# Minibinder variants against a bacterial tetratricopeptide repeat protein

The binder covered a mostly helical surface of a bacterial tetratricopeptide repeat protein, where leucine, valine and methionine side chains lay among polar neighbours. All structures and effects on binding described here were computed rather than measured.

Target sequence: MSEGEPLCQVGPCVSRTLGLLSHTMGNLDQAVKHFENALAFCRPAGFRPELAWTCCDYAETLRERDGEGDRAKAISLLDESLAISSELGMRP

Starting binder, 89 residues: YTLTPAEGMTARRFRELLEKARDHLSPRLFRAVADNIEAYIVEIYRVHEPDSDIRTLLAIYRGGGPIGIVAVAEKDGRYYAAALIEPAQ

Backbone model:
């Protein structure tokens, strides 16, 4: 646990930032696309904190879009974020 | 998307564009980014997305402080921004 900590990687942070930007612009479909790209980066790489943050931002975008199935997806993303946070807290 | 260096773009010019989009950032976030951008910005990129007419610049902030990312987009004469900054050091 003392080493091997990946710092903020340009790829995941860039994708999350672009998702937030698209959300601010009102392009909620594009925001979803960018958040999915960020998840695709985070899950294989094991970037647990960035994954949790992205899940939260993605869920908020889905709540605003409020399309078919978006509420269920947002709940699933928030559950994933909570599971990650709980796991990190249980393994200090 | 792809990133290419934003040739000819300076931190000062990027800050001017960010000013046009300031209403999209909280006052605290805008101040933190704007006050540090000329001293700490390291790299400015253009973001290229297929089938998009949105012009987006992205700056990576790391000049001796925390790592941060700031993006500014222009569409139809309107400017938008989003920023992520690592926790305060």
């Amino acid at each position: 646990m003392s080493e091997g900590e990946p710092l903020c990687q340009v790829g995941p942070c860039v994708s999350r930032t672009l998702g937030l930007l698209s959300h601010t612009m009102g392009n909620l479909d594009q925001a979803v696309k960018h958040f999915e790209n960020a998840l695709a980066f985070c899950r294989p790489a094991g970037f647990r904190p960035e994954l949790a943050w992205t899940c939260c931002d993605y869920a908020e975008t889905l709540r605003e879009r409020d399309g078919e199935g978006d509420r269920a997806k947002a709940i699933s993303l928030l559950d994933e974020s909570l599971a990650i946070s709980s796991e990190l807290g249980m393994r200090p | 998307y792809t990133l290419t260096p934003a040739e000819g773009m300076t931190a000062r010019r990027f800050r001017e564009l960010l000013e046009k989009a300031r209403d999209h950032l909280s006052p605290r976030l805008f101040r933190a980014v704007a006050d540090n951008i000329e001293a700490y910005i390291v790299e400015i990129y253009r973001v290229h997305e297929p089938d998009s007419d949105i012009r987006t610049l992205l700056a990576i902030y790391r000049g001796g402080g925390p790592i941060g990312i700031v993006a500014v987009a222009e569409k139809d004469g309107r400017y938008y921004a989003a920023a992520l900054i690592e926790p305060a050091q």

The binder initially met the target mainly through its strands, which lay across target residues Val10 to Met25. Each variant made swaps in the baseline, meaning the best binder so far.

## 1. Leu58→His/Ile69→Leu/Ala71→Glu

Leu58→His/Ile69→Leu/Ala71→Glu gave a predicted loss, and the starting design remained the baseline. Binder Leu58 on strand 3 had packed against target Val14 and Leu18, and binder Ile69 on strand 4 against target Cys13, Val14 and Thr17. The variant could not be placed reliably. Histidine and glutamate may have been too polar for this greasy surface.

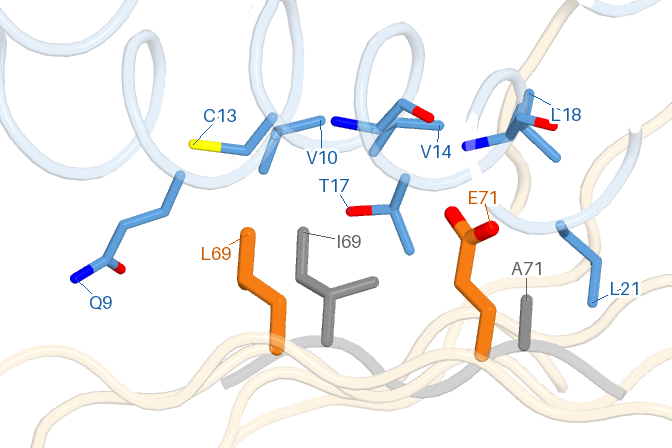
Ile69→Leu/Ala71→Glu, with old side chains gray, new ones orange, and target residues including Cys13, Val14, Thr17 and Leu21 blue. These views use one predicted model apiece and draw its polar contacts as dashes; the text follows the consensus of the predictions, so the two can differ.

## 2. Ile54→Thr/Ala71→His/Ala81→Trp

A predicted loss also followed Ile54→Thr/Ala71→His/Ala81→Trp. The binder's loop residue Ile54 had rested on target Met25, while its Ala71 and Ala81, on strands 4 and 5, had only grazed the surface around target Leu21. No dependable pose emerged, possibly because bulky rings did not fit where the alanines had been.

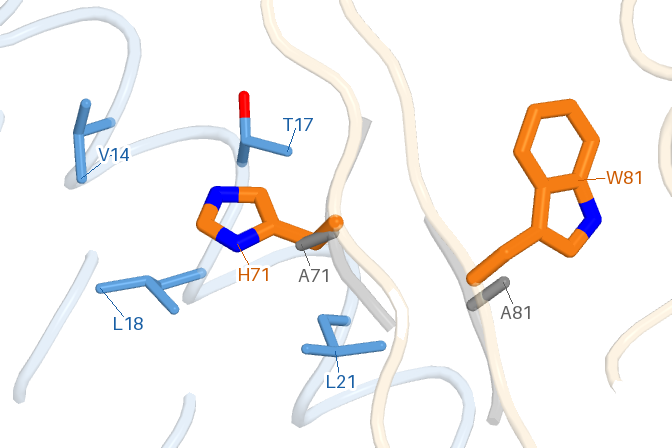
Ala71→His/Ala81→Trp near target Val14, Thr17, Leu18 and Leu21.

## 3. Glu43→Arg/Ile54→Asp/Thr56→Ile

Glu43→Arg/Ile54→Asp/Thr56→Ile left predicted binding about the same and was not kept. Binder Ile56 on strand 3 packed against target Leu21, which the threonine had only brushed, and binder Asp54 still met target Met25. Position 43 on strand 2 made no lasting contact with either side chain. The extra packing may have been offset by placing a charge beside methionine.

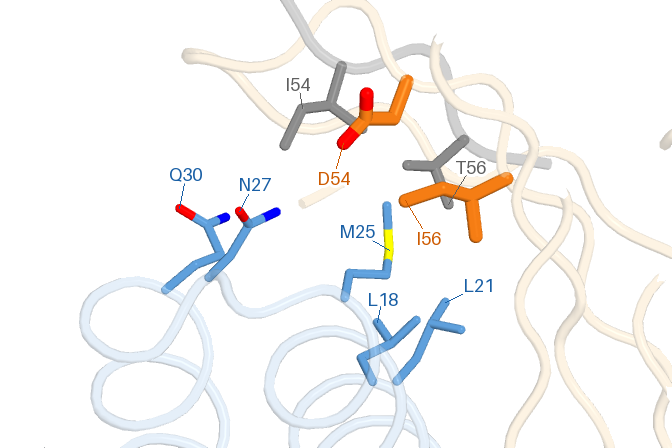
Ile54→Asp/Thr56→Ile with target Leu18, Leu21, Met25, Asn27 and Gln30.

## 4. Glu43→Arg/Val72→Ile/Glu86→Arg

The prediction hardly moved with Glu43→Arg/Val72→Ile/Glu86→Arg, so the baseline stood. Binder Ile72 on strand 4 came just within reach of target Leu21. Like the glutamates they replaced, neither Arg43 nor Arg86 on strand 5 engaged the target consistently, which probably explained why reversing their charges did so little.

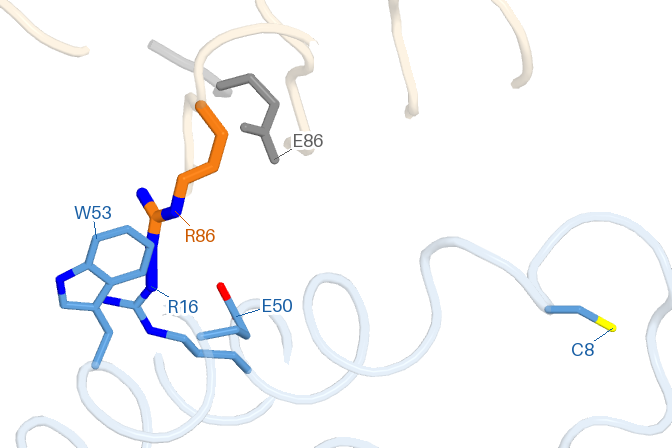
Glu86→Arg with target Cys8, Arg16, Glu50 and Trp53.

## 5. Ala71→Leu/Ala82→Pro/Glu86→Asp

Ala71→Leu/Ala82→Pro/Glu86→Asp produced a large predicted loss. Binder Ala82 had sat against target Leu20 and Leu21, but the variant's placement was too uncertain to assign contacts. Proline lacks the backbone NH used in strand pairing and may have distorted strand 5, while Leu71 may have crowded the interface.

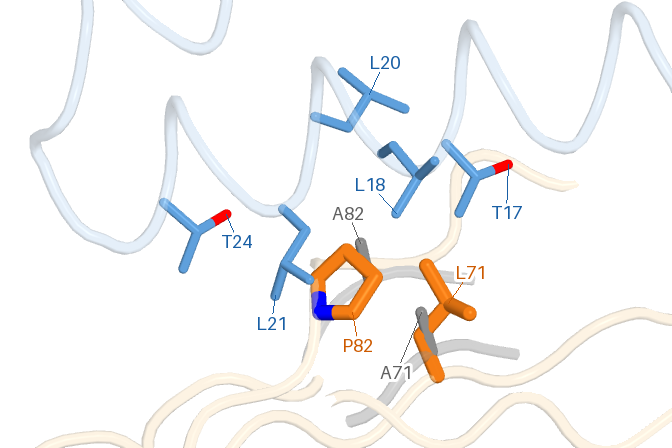
Ala71→Leu/Ala82→Pro near target Thr17, Leu18, Leu20, Leu21 and Thr24.

## 6. Ile54→Val/Leu58→Phe/Ala73→Leu

For Ile54→Val/Leu58→Phe/Ala73→Leu, the result was a predicted loss. Binder Ala73 on strand 4 had fitted against target Leu21 and Met25, and binder Leu58 against target Val14 and Leu18. Although every swap stayed hydrophobic, no convincing complex was modelled. Enlarging side chains that already touched the target may have pushed the surfaces apart.

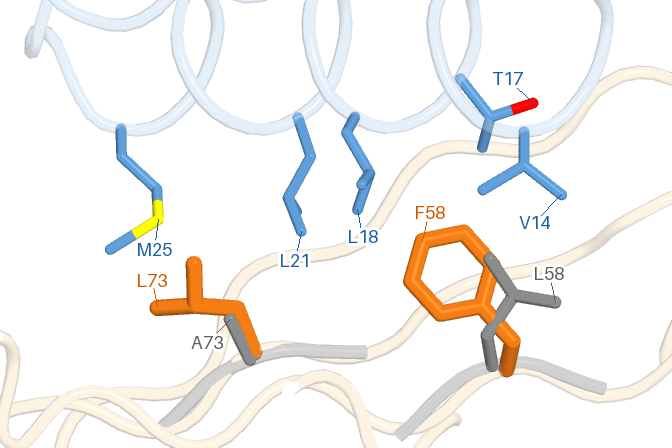
Leu58→Phe/Ala73→Leu laid onto the baseline's pose, with target Val14, Leu18, Leu21 and Met25.

## 7. Tyr1→Phe/Ile69→Val/Lys75→Met

Tyr1→Phe/Ile69→Val/Lys75→Met was predicted to be neutral and was not carried forward. At the binder's N-terminus, Phe1 lost tyrosine's hydrogen bond to target Ser15, kept the packing against target Val14 and Leu18, and reached target His34. On strand 4, the shorter Val69 let go of target Cys13, while Met75 lay on target Met25 as lysine had. These small changes may have cancelled out.

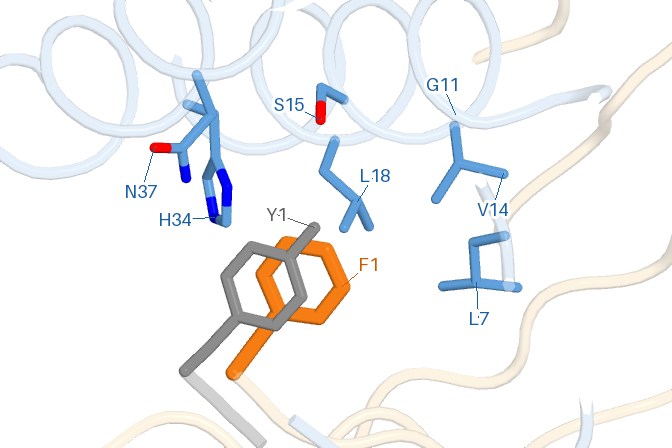
Tyr1→Phe beside target Val14, Ser15, Leu18 and His34.

## 8. Tyr1→Met/Gly68→Ile/Glu86→Arg

Tyr1→Met/Gly68→Ile/Glu86→Arg brought a large predicted gain and became the baseline. Where glutamate had lacked a steady partner, binder Arg86 formed a salt bridge with target Glu50 and packed against target Cys13 and Trp53. Arginine suits such a site, offering both a long chain for packing and a positive tip.

Binder Met1 retained only target Leu18, Ile68 on binder strand 4 made no stable contact, and binder Ile60 lost target Val10. The arginine's contacts were the likeliest source of the gain, but the same swap had made none in variant 4. Met1 or Ile68 may therefore have helped position it.

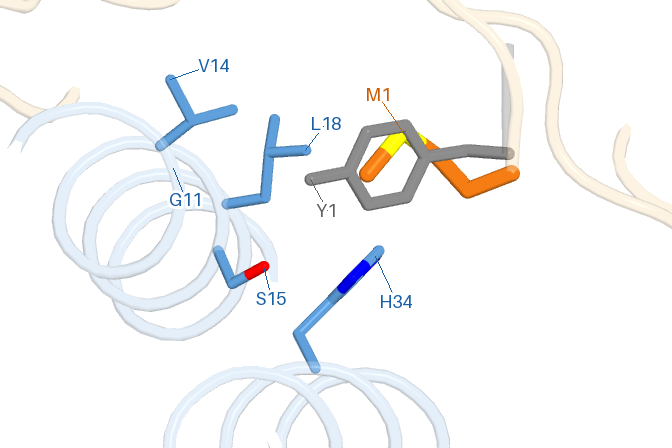
Tyr1→Met beside target Gly11, Val14, Ser15, Leu18 and His34.

## 9. Ile54→Val/Ala71→Asn/Gln89→Asp

Against the new baseline, Ile54→Val/Ala71→Asn/Gln89→Asp showed a predicted loss. Binder Asn71 hydrogen-bonded to the backbone of target Thr17 and packed against target Leu21, both of which alanine had only skimmed. Binder Val54 kept target Met25, and the terminal Asp89 lost a faint contact with target Gln9. The added contacts did not explain the loss, though burying a polar amide may have cost more than its hydrogen bond returned.

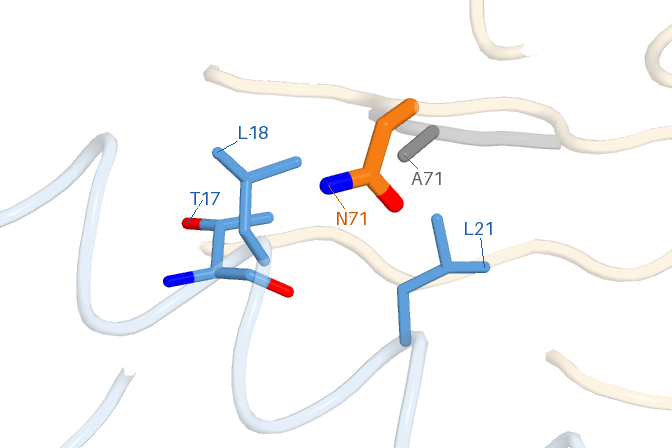
Ala71→Asn with target Thr17, Leu18 and Leu21.

## 10. Pro66→Asn/Ile69→Phe/Leu84→Ile

A predicted gain came with Pro66→Asn/Ile69→Phe/Leu84→Ile, and all three swaps joined the baseline. Binder Phe69 kept target Cys13, Val14 and Thr17 and extended to target Val10. On strand 5, Ile84 held target Arg16, Thr17 and Leu20 but gave up target Cys13. Binder Leu58 lost target Leu18, and position 66 still had no steady contact. The ring's wider hydrophobic coverage plausibly helped, though it was not tested alone.

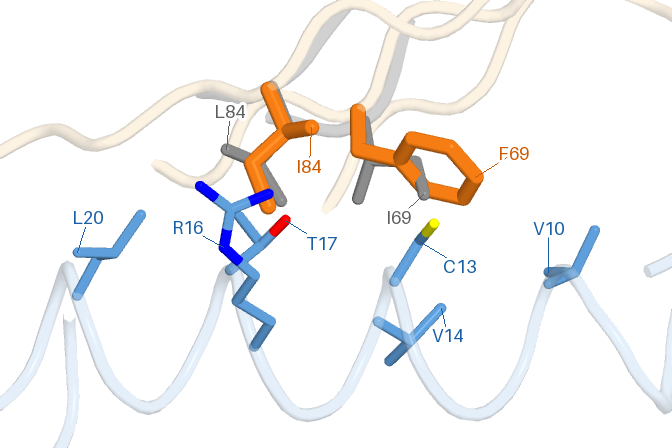
Ile69→Phe/Leu84→Ile with target Val10, Cys13, Val14, Arg16, Thr17 and Leu20.

## 11. Leu3→Asn/Tyr80→Phe/Ala82→Ile

Leu3→Asn/Tyr80→Phe/Ala82→Ile led to a predicted loss. On binder strand 5, Phe80 kept target Met25 but lost target Thr24, while Ile82 added target Thr17. Binder Asn3 brushed target Val14, and binder Met1 gained target His34. Meanwhile, binder Arg86 left target Cys13 and came close to target Arg16. Repulsion between the arginines, or removal of the tyrosine hydroxyl, may have outweighed the new packing.

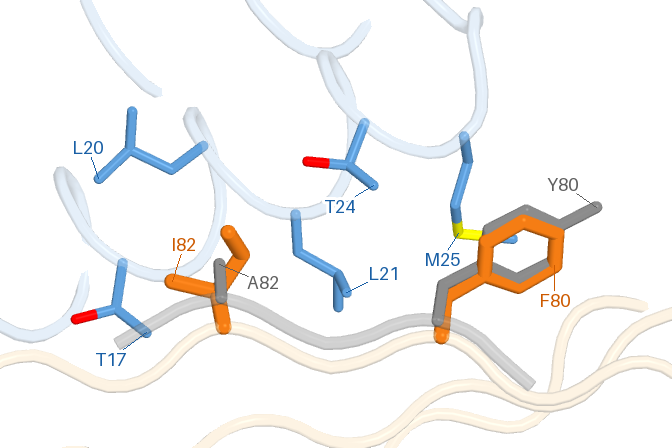
Tyr80→Phe/Ala82→Ile near target Thr17, Leu20, Leu21, Thr24 and Met25.

## 12. His24→Asp/Arg62→Glu/Phe69→Asp

With His24→Asp/Arg62→Glu/Phe69→Asp, the predicted loss was large. His24 on binder helix 1 had packed against target Thr24, and Arg62 on strand 3 had lightly touched target Glu3. The variant had no trustworthy pose. A likely cause was Asp69, which removed the ring covering target Val10 and Val14 and substituted a charge that is costly to bury, though the other acids may have contributed.

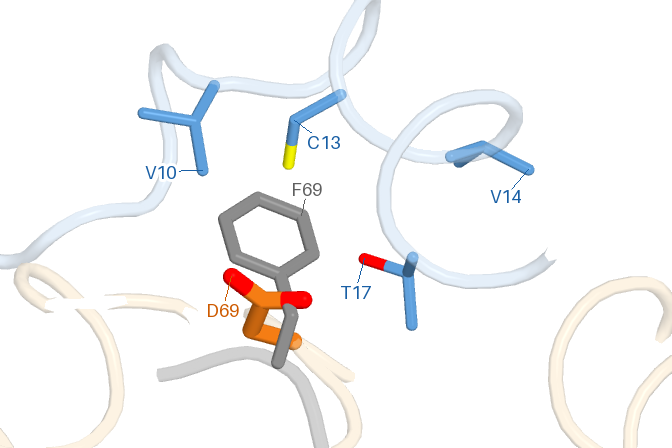
Phe69→Asp with target Val10, Cys13, Val14 and Thr17.

## 13. Ala71→Tyr/Ala81→Gly/Ile84→Val

Ala71→Tyr/Ala81→Gly/Ile84→Val also gave a large predicted loss. The new contacts could not be modelled with confidence. Tyrosine probably lacked room where binder Ala71 had faced target Thr17, Leu18 and Leu21. Glycine may also have loosened strand 5, and Val84 offered less side chain to cover target Arg16 and Leu20.

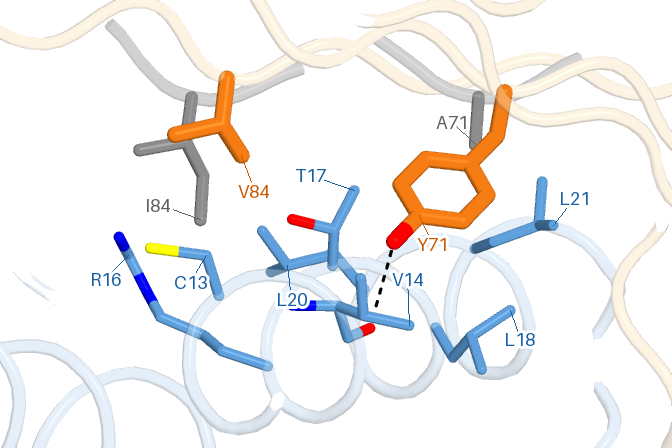
Ala71→Tyr/Ile84→Val near target Arg16, Thr17, Leu18, Leu20 and Leu21.

## 14. Met1→Phe/Ile54→Val/Arg86→Glu

The outcome of Met1→Phe/Ile54→Val/Arg86→Glu was a large predicted loss. Binder Glu86 kept target Cys13 and formed a salt bridge with target Arg16, but it lost target Trp53 and put a negative charge near target Glu50. Binder Phe1 added target Val14 and binder Val54 retained target Met25, so the charge reversal seemed the most likely cause.

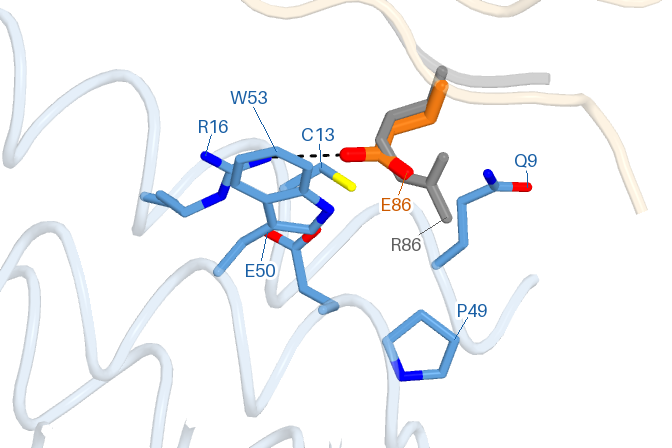
Arg86→Glu among target Cys13, Arg16, Glu50 and Trp53.

## 15. Glu43→Arg/Val47→Phe/Ala73→Ser

Glu43→Arg/Val47→Phe/Ala73→Ser made no clear difference to predicted binding and was set aside. Phe47 on binder strand 2 kept target Leu18 and added target His34, while the small Ser73 preserved alanine's contacts with target Leu21 and Met25. Binder Arg43 stayed at the fringe. The binder's Met1 and Glu49 also gained packing, so the contacts did not explain the flat result.

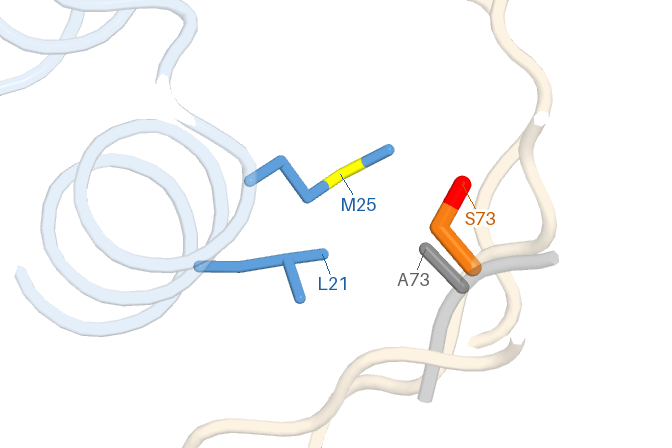
Ala73→Ser beside target Leu21 and Met25.

## 16. Met1→Gly/Phe69→Tyr/Arg86→Leu

Predicted binding stayed level after Met1→Gly/Phe69→Tyr/Arg86→Leu, and the baseline was retained. Binder Leu86 lost target Glu50 and Trp53, and binder Tyr69 lost target Val10. However, the pose shifted, and the binder's Gly1 and Leu3 formed backbone hydrogen bonds with target Leu7 and Glu5, respectively. Binder Thr2 also packed against target Glu5, and binder Leu3 against target Val10. This new N-terminal attachment may have compensated for the missing salt bridge.

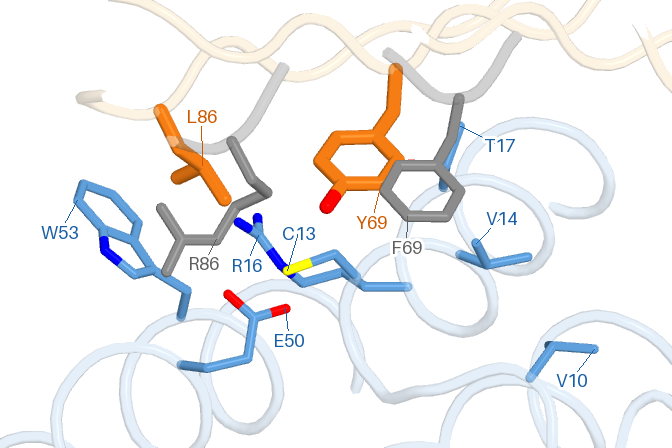
Phe69→Tyr/Arg86→Leu with target Val10, Cys13, Val14, Glu50 and Trp53.

## The best design

Variant 10 was the best overall, with a large predicted gain over the start. It carried Tyr1→Met/Pro66→Asn/Gly68→Ile/Ile69→Phe/Leu84→Ile/Glu86→Arg, and its interface was modelled with confidence.

Final sequence: MTLTPAEGMTARRFRELLEKARDHLSPRLFRAVADNIEAYIVEIYRVHEPDSDIRTLLAIYRGGGNIIFVAVAEKDGRYYAAAIIRPAQ

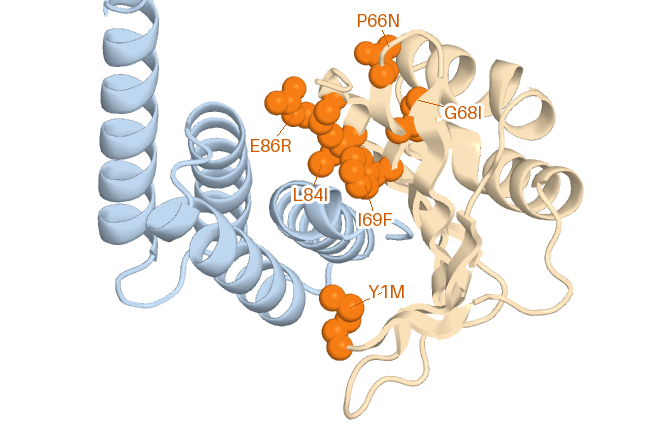
The whole final complex, with the target pale blue, the binder pale orange, and side chains that differ from the start as orange spheres.

## What this target wanted from a binder

The predictions favored a closely fitting, largely hydrophobic sheet. At one end, binder Phe69 covered target Val10, Cys13, Val14 and Thr17, with binder Ile84 against target Arg16, Thr17 and Leu20. The binder's nonpolar Met1, Val47 and Leu58 shared target Val14 and Leu18, while its Ile54, Lys75 and Tyr80 surrounded target Met25. Among the polar side chains, binder His24 rested on target Thr24 and binder Glu49 hydrogen-bonded to target His34.

Small side chains were favored opposite target Leu21: alanine at binder positions 71, 81 and 82, and alanine or serine at 73. Every variant that enlarged Ala71 showed a predicted loss, suggesting that its light contact did not mean spare room.

At binder position 86, the predictions favored arginine when it could reach target Glu50 and Trp53, although leucine was tolerated in a shifted pose with other contacts.

Because swaps always came in groups, these preferences remained inferences. The changes they argued against were acids at binder positions 69 and 86, proline or glycine within strand 5, and extra bulk at the small positions facing target Leu21.